# Editing a minibinder against a viral TNase-like protein

The target was a TNase-like domain-containing protein from a viral metagenome, and the sequence used may be just one domain of it.

Target sequence: MDWDSVNNKTPLFSLDGSFLQCKVVNVYDGDTCKVVFPFSEKMYRWNIRLTGYDTPEMRPPKNQENRELEKQLAYKARDFLTSKVMNTNQLVYIKCGEFDKYGRLLGTLFINKEDEKSINQLMIDEGYGYEYDGGTKKKFISL

Starting binder, 65 residues: HETAREVAKLLSLLEKAIRQLDERPDDGRTPRQARSMRAFLLRNLARMAREYPEATARYARGEFQ

Structure prediction before any mutation:
């Protein structure tokens, strides 16, 4: 053990660039789920934010314009993601990014490890999510 | 299974949202965010037409007004 070699420049823990099989154990909404994969020979549950897109909110504010549309599209997005992961016996591949400011692991999911199109891109292409540019989150459709 | 009336309601909500987006572009979105939202809404219309072609045709004829 060499404690003299560590300091404030020692890297932060990161999974960025990891690519591995995982089991999806929970789908919360169209862009948020939980998966299990091993780290240091132990299985852990990881909170995943699917990167690159947003989905409508499942519980929009009651006074928001287009609230009912947003709710319906949110549930459709969650149901579509759920169906995709259940069709693979919950087993998919994750390409890991960084952790976000809320502690979620940013991730890109693939049904098969050789697939060029991610589940993230499929969500956009099939009309369940919309591209996200990293700015402040805006209300769905507000006037 | 969604009924034809339920499909028609969702189609009308989608068309209204697209109109609102087109009529009020200055709602704090960047042009890229606005294009992304519009494309999302149009993809949803297209999906509803693919999945419910008869209900969509009836909606387009005004049968639910």
């Amino acid at each position: 053990m060499d404690w003299d070699s560590v300091n404030n420049k020692t890297p932060l823990f990161s999974l960025d660039g990891s690519f591995l099989q995982c089991k999806v154990v929970n789908v919360y909404d169209g862009d948020t789920c939980k998966v299990v994969f091993p780290f240091s020979e132990k299985m852990y549950r990881w909170n995943i934010r699917l990167t690159g897109y947003d989905t409508p909110e499942m519980r929009p504010p009651k006074n928001q314009e287009n609230r009912e549309l947003e709710k319906q599209l949110a549930y459709k997005a969650r149901d579509f993601l759920t169906s995709k992961v259940m069709n693979t016996n919950q087993l998919v591949y994750i390409k890991c990014g960084e952790f976000d400011k809320y502690g979620r692991l940013l991730g890109t999911l693939f049904i098969n490890k050789e697939d060029e199109k991610s589940i993230n891109q499929l969500m956009i292409d099939e009309g369940y999510g919309y591209e996200y540019d990293g700015g402040t989150k805006k209300k769905f459709i507000s006037l | 299974h969604e009924t034809a009336r339920e499909v028609a309601k969702l189609l009308s909500l989608l068309e209204k949202a697209i109109r609102q987006l087109d009529e009020r572009p200055d709602d704090g979105r960047t042009p890229r965010q606005a294009r992304s939202m519009r494309a999302f809404l149009l993809r949803n219309l297209a999906r509803m037409a693919r999945e419910y072609p008869e209900a969509t045709a009836r909606y387009a004829r005004g049968e639910f007004q």

The site comprised helical target residues, including L69, Q72, L73, K76 and I124 to E126, and loop residues, including P56, E65, N66 and much of the stretch from G127 to L143. The binder faced it with two helices and their connecting loop.

All structures and outcomes here were computed, not measured by experiment. Each candidate was made from, and compared with, the best design so far, called the baseline.

## L10F, L13A and K16R

With L10F, L13A and K16R in its first helix, the binder was predicted to bind more tightly. Binder L10 had rested against target Q72, whereas the larger phenylalanine also reached L69, L73 and K76. Binder A13 kept the leucine's contact with L69, and position 16 stayed clear of the target. The ring's wider nonpolar coverage plausibly helped, although no edit was tested alone. This candidate became the baseline.

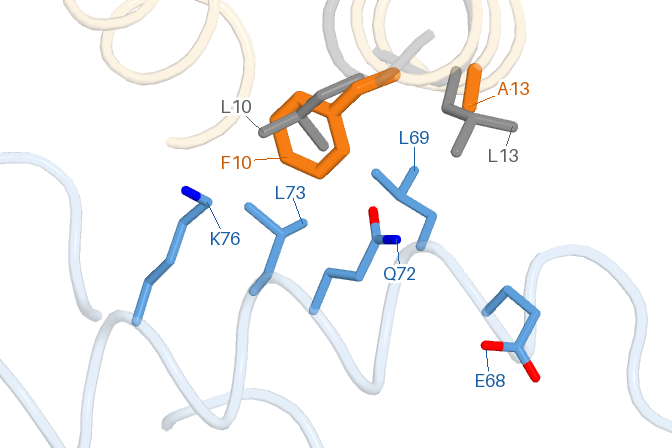
L10F and L13A near target L69, Q72, L73 and K76, with old side chains gray, new ones orange and target residues blue. The close-ups each come from a single predicted structure, whose polar contacts are dashed; the description keeps to bonds found in a majority of the models.

## F10Y and R24Y

Combining F10Y and R24Y left predicted affinity about the same. Binder Y10 retained only target L69, and Y24 in the loop gave up the arginine's contacts with S142 and L143. New interactions, including a salt bridge from binder E51 to target K76, may have compensated. The baseline stood.

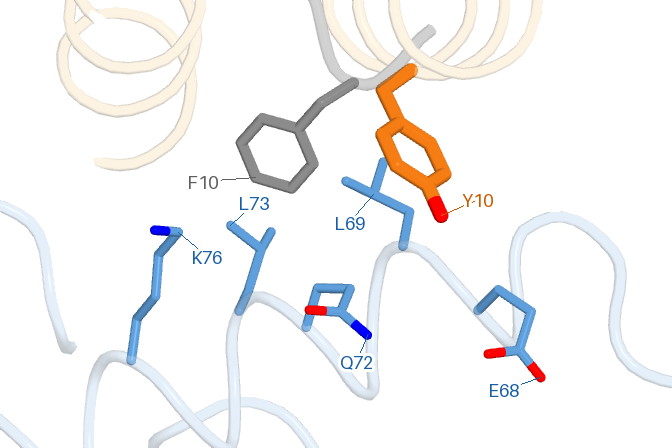
F10Y beside target E68, L69, Q72, L73 and K76.

## R24P, G28P and S36H

Predicted binding was weaker with R24P, G28P and S36H. Neither loop proline engaged the target, and binder R29 lost its hydrogen bond to the K139 backbone. In the second helix, binder H36 still hydrogen-bonded to target E131, but R32 lost its salt bridge there. The prolines may have constrained the loop, or the histidine crowded R32. The edits were dropped.

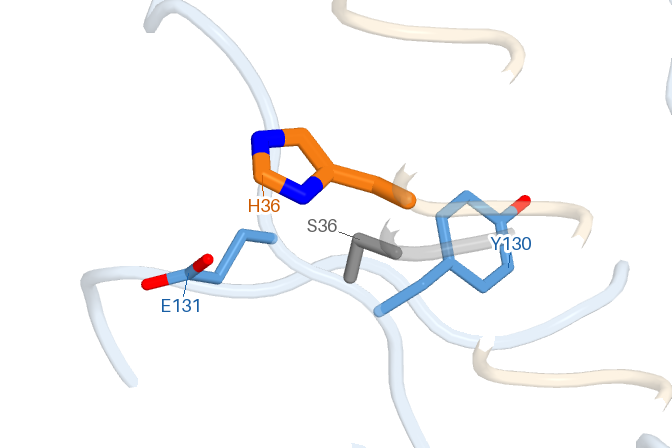
S36H next to target Y130 and E131.

## R32K

R32K, in the second helix, made little difference to predicted affinity. Lysine lost the arginine's packing against target E131 but preserved the salt bridge, suggesting that either positive side chain would serve. The baseline kept R32.

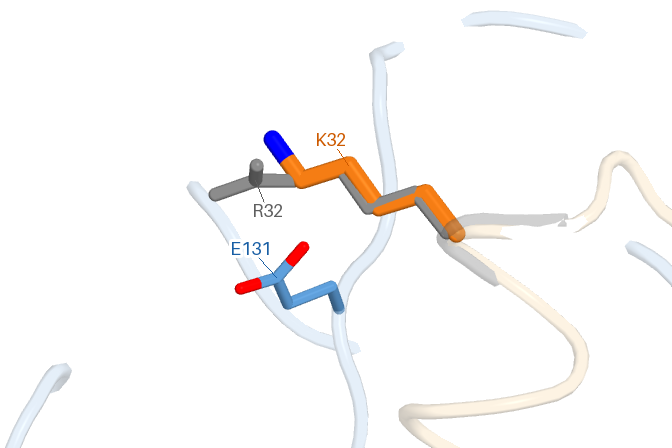
R32K opposite target E131.

## G28K

The G28K candidate was predicted to bind about as tightly as the baseline. Like the glycine, the lysine in this binder loop only brushed target K138, so the added side chain apparently found no useful partner. It was not retained.

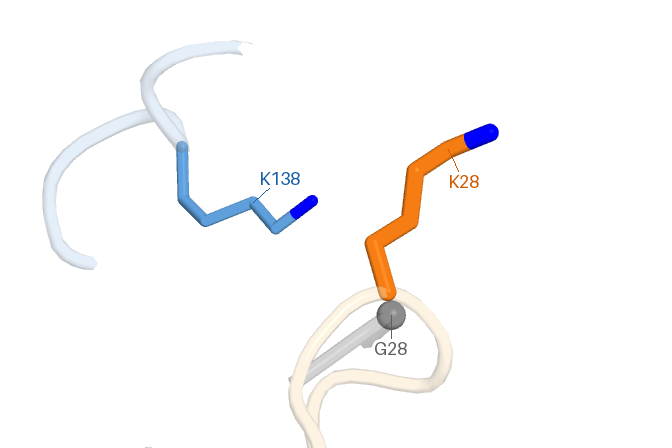
G28K near target K138.

## A13Q, L14P and L41R

Predicted affinity fell sharply with A13Q, L14P and L41R. Binder positions 13 and 14 left target L69, position 14 also left L73, and R41 exchanged nonpolar contact with I141 for a hydrogen bond to the S142 backbone. The binder shifted, pulling F10 from its patch. Proline disrupts helices and arginine suits greasy surfaces poorly, so either could have contributed. All were discarded.

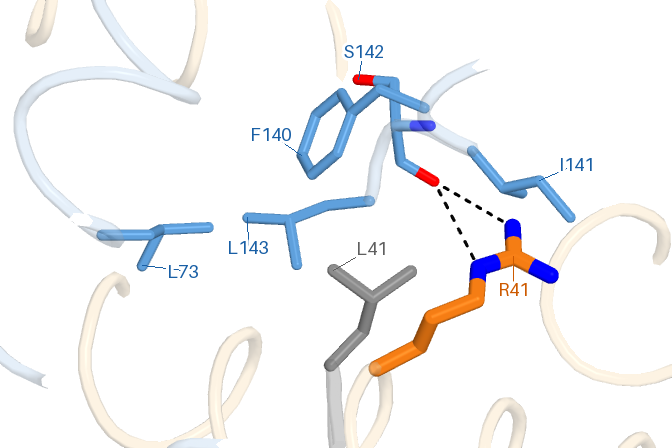
L41R among target L73, F140, I141, S142 and L143.

## S36R and A46E

S36R with A46E was predicted to bind more weakly. Binder S36 had hydrogen-bonded to the target E131 backbone; arginine merely skimmed E131 to D133, and the salt bridge from binder R32 disappeared. Position 46 made no lasting contact in either form, which made bulk at 36 the likelier, though unproven, cause. Neither edit was kept.

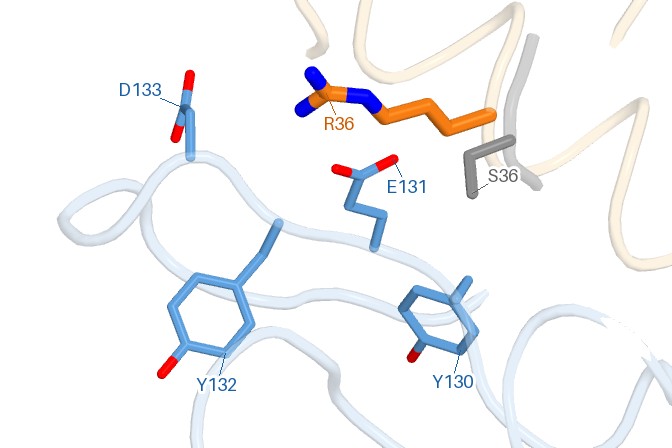
S36R alongside target Y130, E131, Y132 and D133.

## Q33H, M37Y and N44T

The second-helix edits Q33H, M37Y and N44T made predicted binding much weaker. Binder M37 had nestled against target Y130, F140 and I141; in a shifted pose, tyrosine met E70 and Y130 instead, while H33 lay against Y132. Binder T44 lost the asparagine's contact with L73 and hydrogen bond to the G127 backbone. A rigid ring at 37 and a shorter reach at 44 may both have spoiled the fit. The baseline remained.

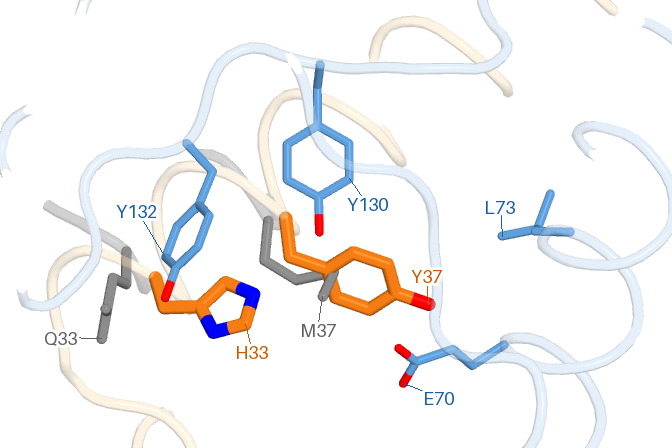
M37Y and Q33H near target E70, L73, Y130 and Y132, with the old binder laid onto the new pose.

## R43V

After R43V, predicted affinity was essentially level. Valine in the binder's second helix still touched target G127 but lost the arginine's hydrogen bonds to the I124 and D125 backbone. Those bonds apparently added little, perhaps because water could replace them. The edit was not adopted.

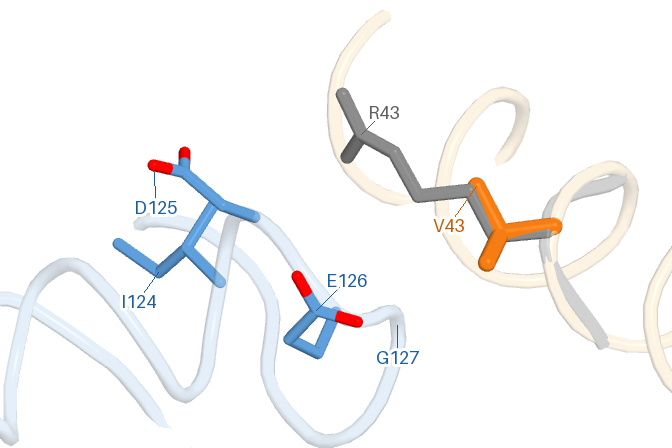
R43V beside target I124, D125, E126 and G127.

## S36A

S36A left predicted binding much as it was. Lacking a hydroxyl, binder A36 lost the hydrogen bond to the target E131 backbone and only grazed Y130 and E131. Beside the histidine and arginine candidates, this suggested that small size mattered more than that bond. Serine stayed.

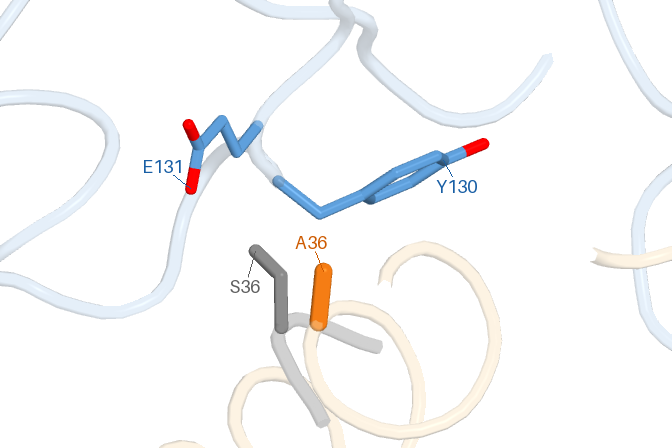
S36A facing target Y130 and E131.

## A17M and R29Q

Together, A17M and R29Q produced no clear change in predicted affinity. Binder M17 extended from the first helix to target N66 and F140, beyond the alanine's reach. However, Q29 traded the hydrogen bond to the K139 backbone for contact with K138, and F10 lost L73 and K76. Gains and losses may have cancelled, and the baseline held.

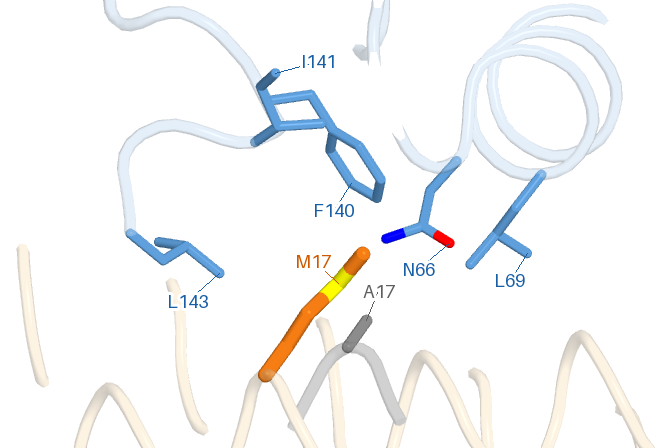
A17M among target N66, L69, F140, I141 and L143.

## H1Q and E2M

Predicted affinity rose with H1Q and E2M at the binder's N-terminus. Binder E2 had formed a salt bridge with target K76 in the starting design but no longer did so in the baseline. Methionine only brushed K76, and position 1 remained free. Binder G28 gained a backbone hydrogen bond to target K138, but the local contacts did not explain the improvement. This became the new baseline.

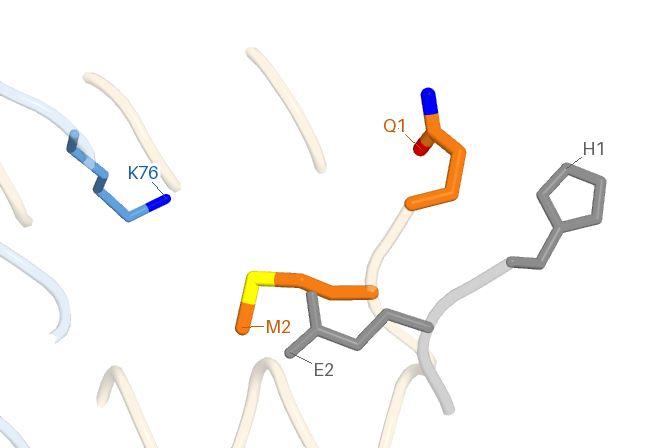
E2M and H1Q, with target K76.

## R29Y

The loop edit R29Y was predicted to bind more weakly. Tyrosine preserved both the contact with target K138 and the hydrogen bond to the K139 backbone, although binder R47 lost its hydrogen bonds to G127 and Y128. Arginine's charge or flexibility may have mattered, but nearby contacts offered no explanation. R29 was retained.

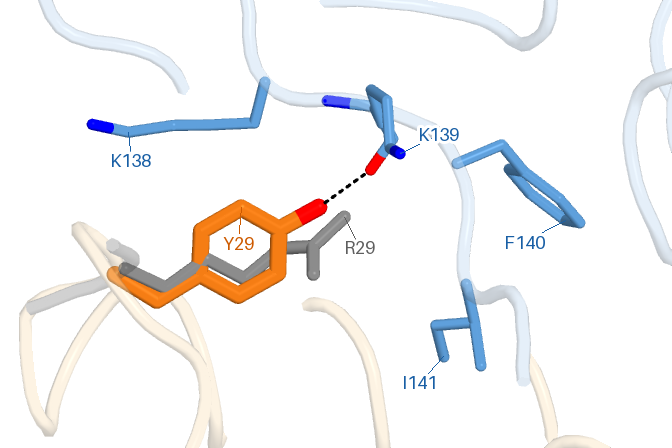
R29Y near target K138, K139, F140 and I141.

## Q33N, F40Y and R43G

With Q33N, F40Y and R43G, predicted binding was far weaker. Binder F40 had sat among target P56, L73, G127 to Y130 and F140; tyrosine lost G127, Y128 and F140. Binder G43 left the target, while N33 stayed peripheral. Since valine had been tolerated at 43, likely explanations were a hydroxyl in a snug pocket or glycine loosening the helix. The candidate was set aside.

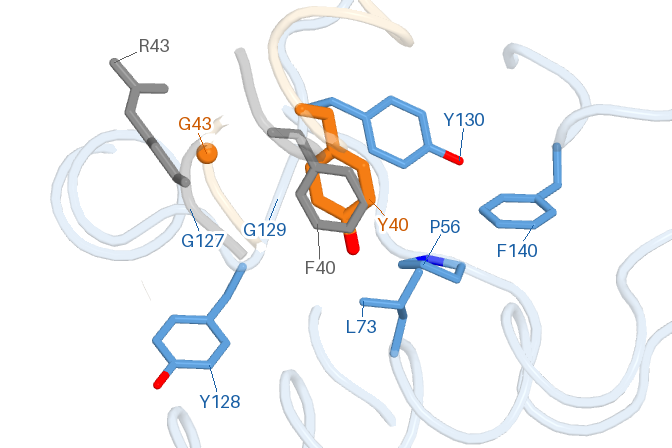
F40Y and R43G, with target P56, L73, G127 to Y130 and F140.

## R29Q

R29Q on its own lowered predicted affinity. Binder Q29 touched target K138 but missed the K139 backbone, and G28 lost its hydrogen bond to K138. The same edit had been neutral alongside A17M on an earlier baseline, so its cost seemed to depend on context. Arginine again stayed.

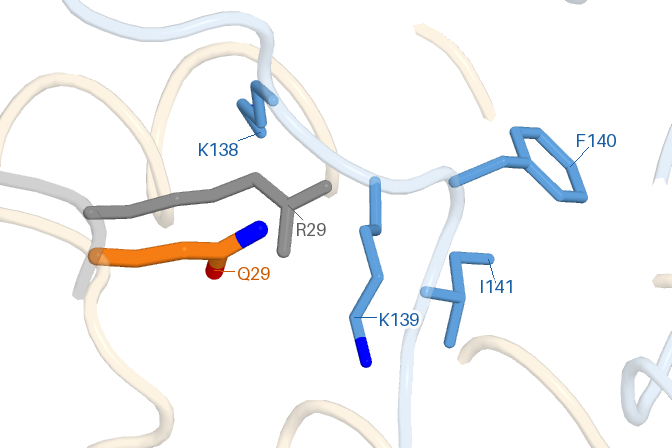
R29Q beside target K138, K139, F140 and I141.

## R32T and R47V

A large fall in predicted affinity followed R32T and R47V. Binder T32 lost the salt bridge to target E131, while V47 lost the hydrogen bonds to the E126 and G127 backbone and all contact with Y128. These short, uncharged side chains apparently released both ends of the second helix, though their shares could not be separated. Both were rejected.

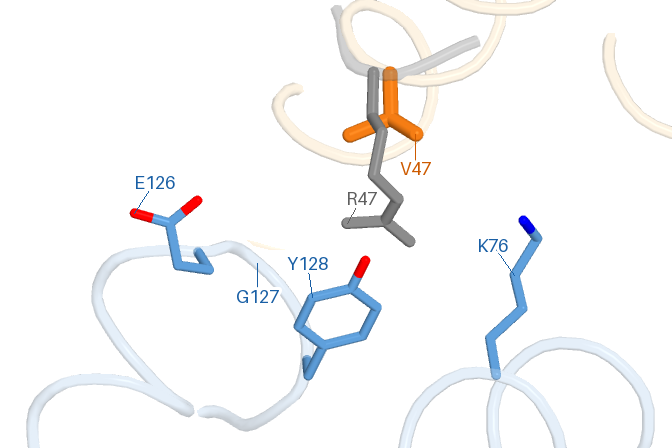
R47V opposite target K76, E126, G127 and Y128.

## Q20A, S36W and M37D

The candidate carrying Q20A, S36W and M37D was predicted to bind far more weakly. It could not be placed reliably on the target, so its contacts were unknown. The edits removed binder Q20's means of hydrogen bonding to target N66, added bulk at 36, and put a charge where M37 had met Y130, F140 and I141. Any could have been damaging, and none was carried forward.

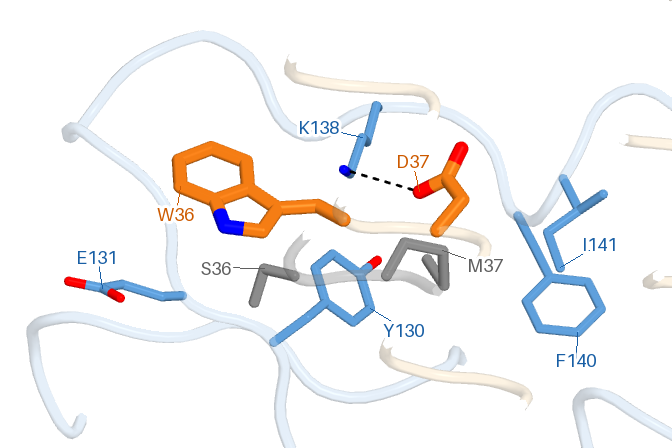
M37D and S36W, with target Y130, E131, K138, F140 and I141.

## R47K

Predicted affinity held roughly steady with R47K. Binder K47 lost target Y128 but still hydrogen-bonded to the E126 and G127 backbone. This suggested that a long, positive donor reaching the backbone mattered more than contact with the ring. The baseline was unchanged.

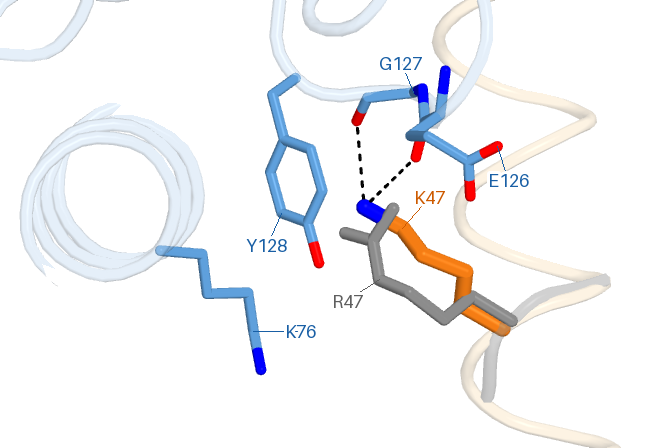
R47K near target K76, E126, G127 and Y128.

## A34R

The A34R candidate was predicted to bind more tightly. Neither alanine nor arginine at this position in the second helix made lasting contact with the target, so the contacts left the gain unexplained. An effect on the binder's fold or overall charge was possible. The edit was carried forward.

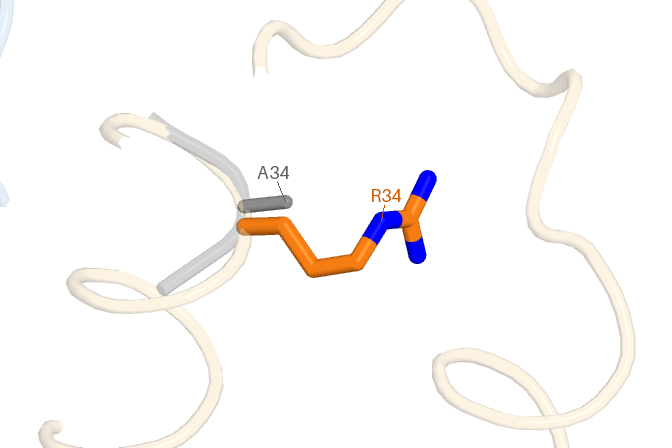
A34R, with no target residue close enough to be drawn.

## The final design

The best design carried H1Q, E2M, L10F, L13A, K16R and A34R. Its modelled interface was confident, and it was predicted to bind far more tightly than the starting binder.

Final sequence: QMTAREVAKFLSALERAIRQLDERPDDGRTPRQRRSMRAFLLRNLARMAREYPEATARYARGEFQ

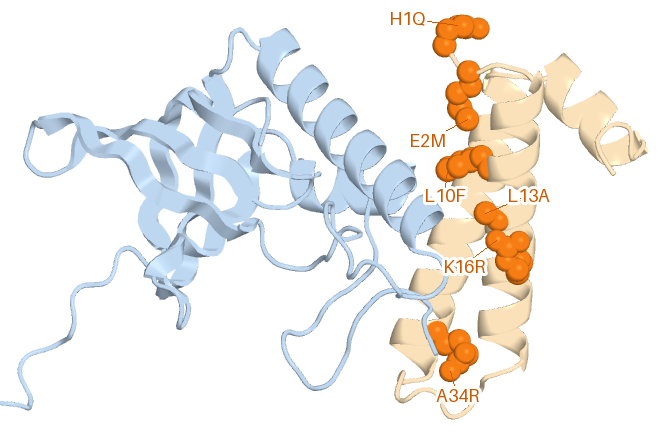
The final complex, with the target pale blue, the binder pale orange and side chains differing from the start as orange spheres.

## What the target wants from a binder

The predictions favored a nonpolar center: binder F40 among target P56, L73 and G127 to Y130, and M37 against Y130, F140 and I141. On the first helix, they favored an aromatic residue at 10 over target L69 to K76, with A13 and L14 against L69. Evidence for these positions came from combined edits.

Around this center, the favored binder side chains were arginine at 29 for the target K139 backbone, and arginine or lysine at 32 for E131 and at 47 for the E126 and G127 backbone. Binder Q20 and N44 supplied further hydrogen bonds, to E65 and N66 and to the G127 backbone respectively. Position 36 appeared to need a small residue, whereas 28 tolerated lysine and 43 valine.

The predictions argued against tyrosine or glutamine at binder position 29. Less directly, they disfavored bulk at 36, charge at 37 or 41, tyrosine at 37 or 40, shortening 32 and 47 together, and proline in the first helix or connecting loop.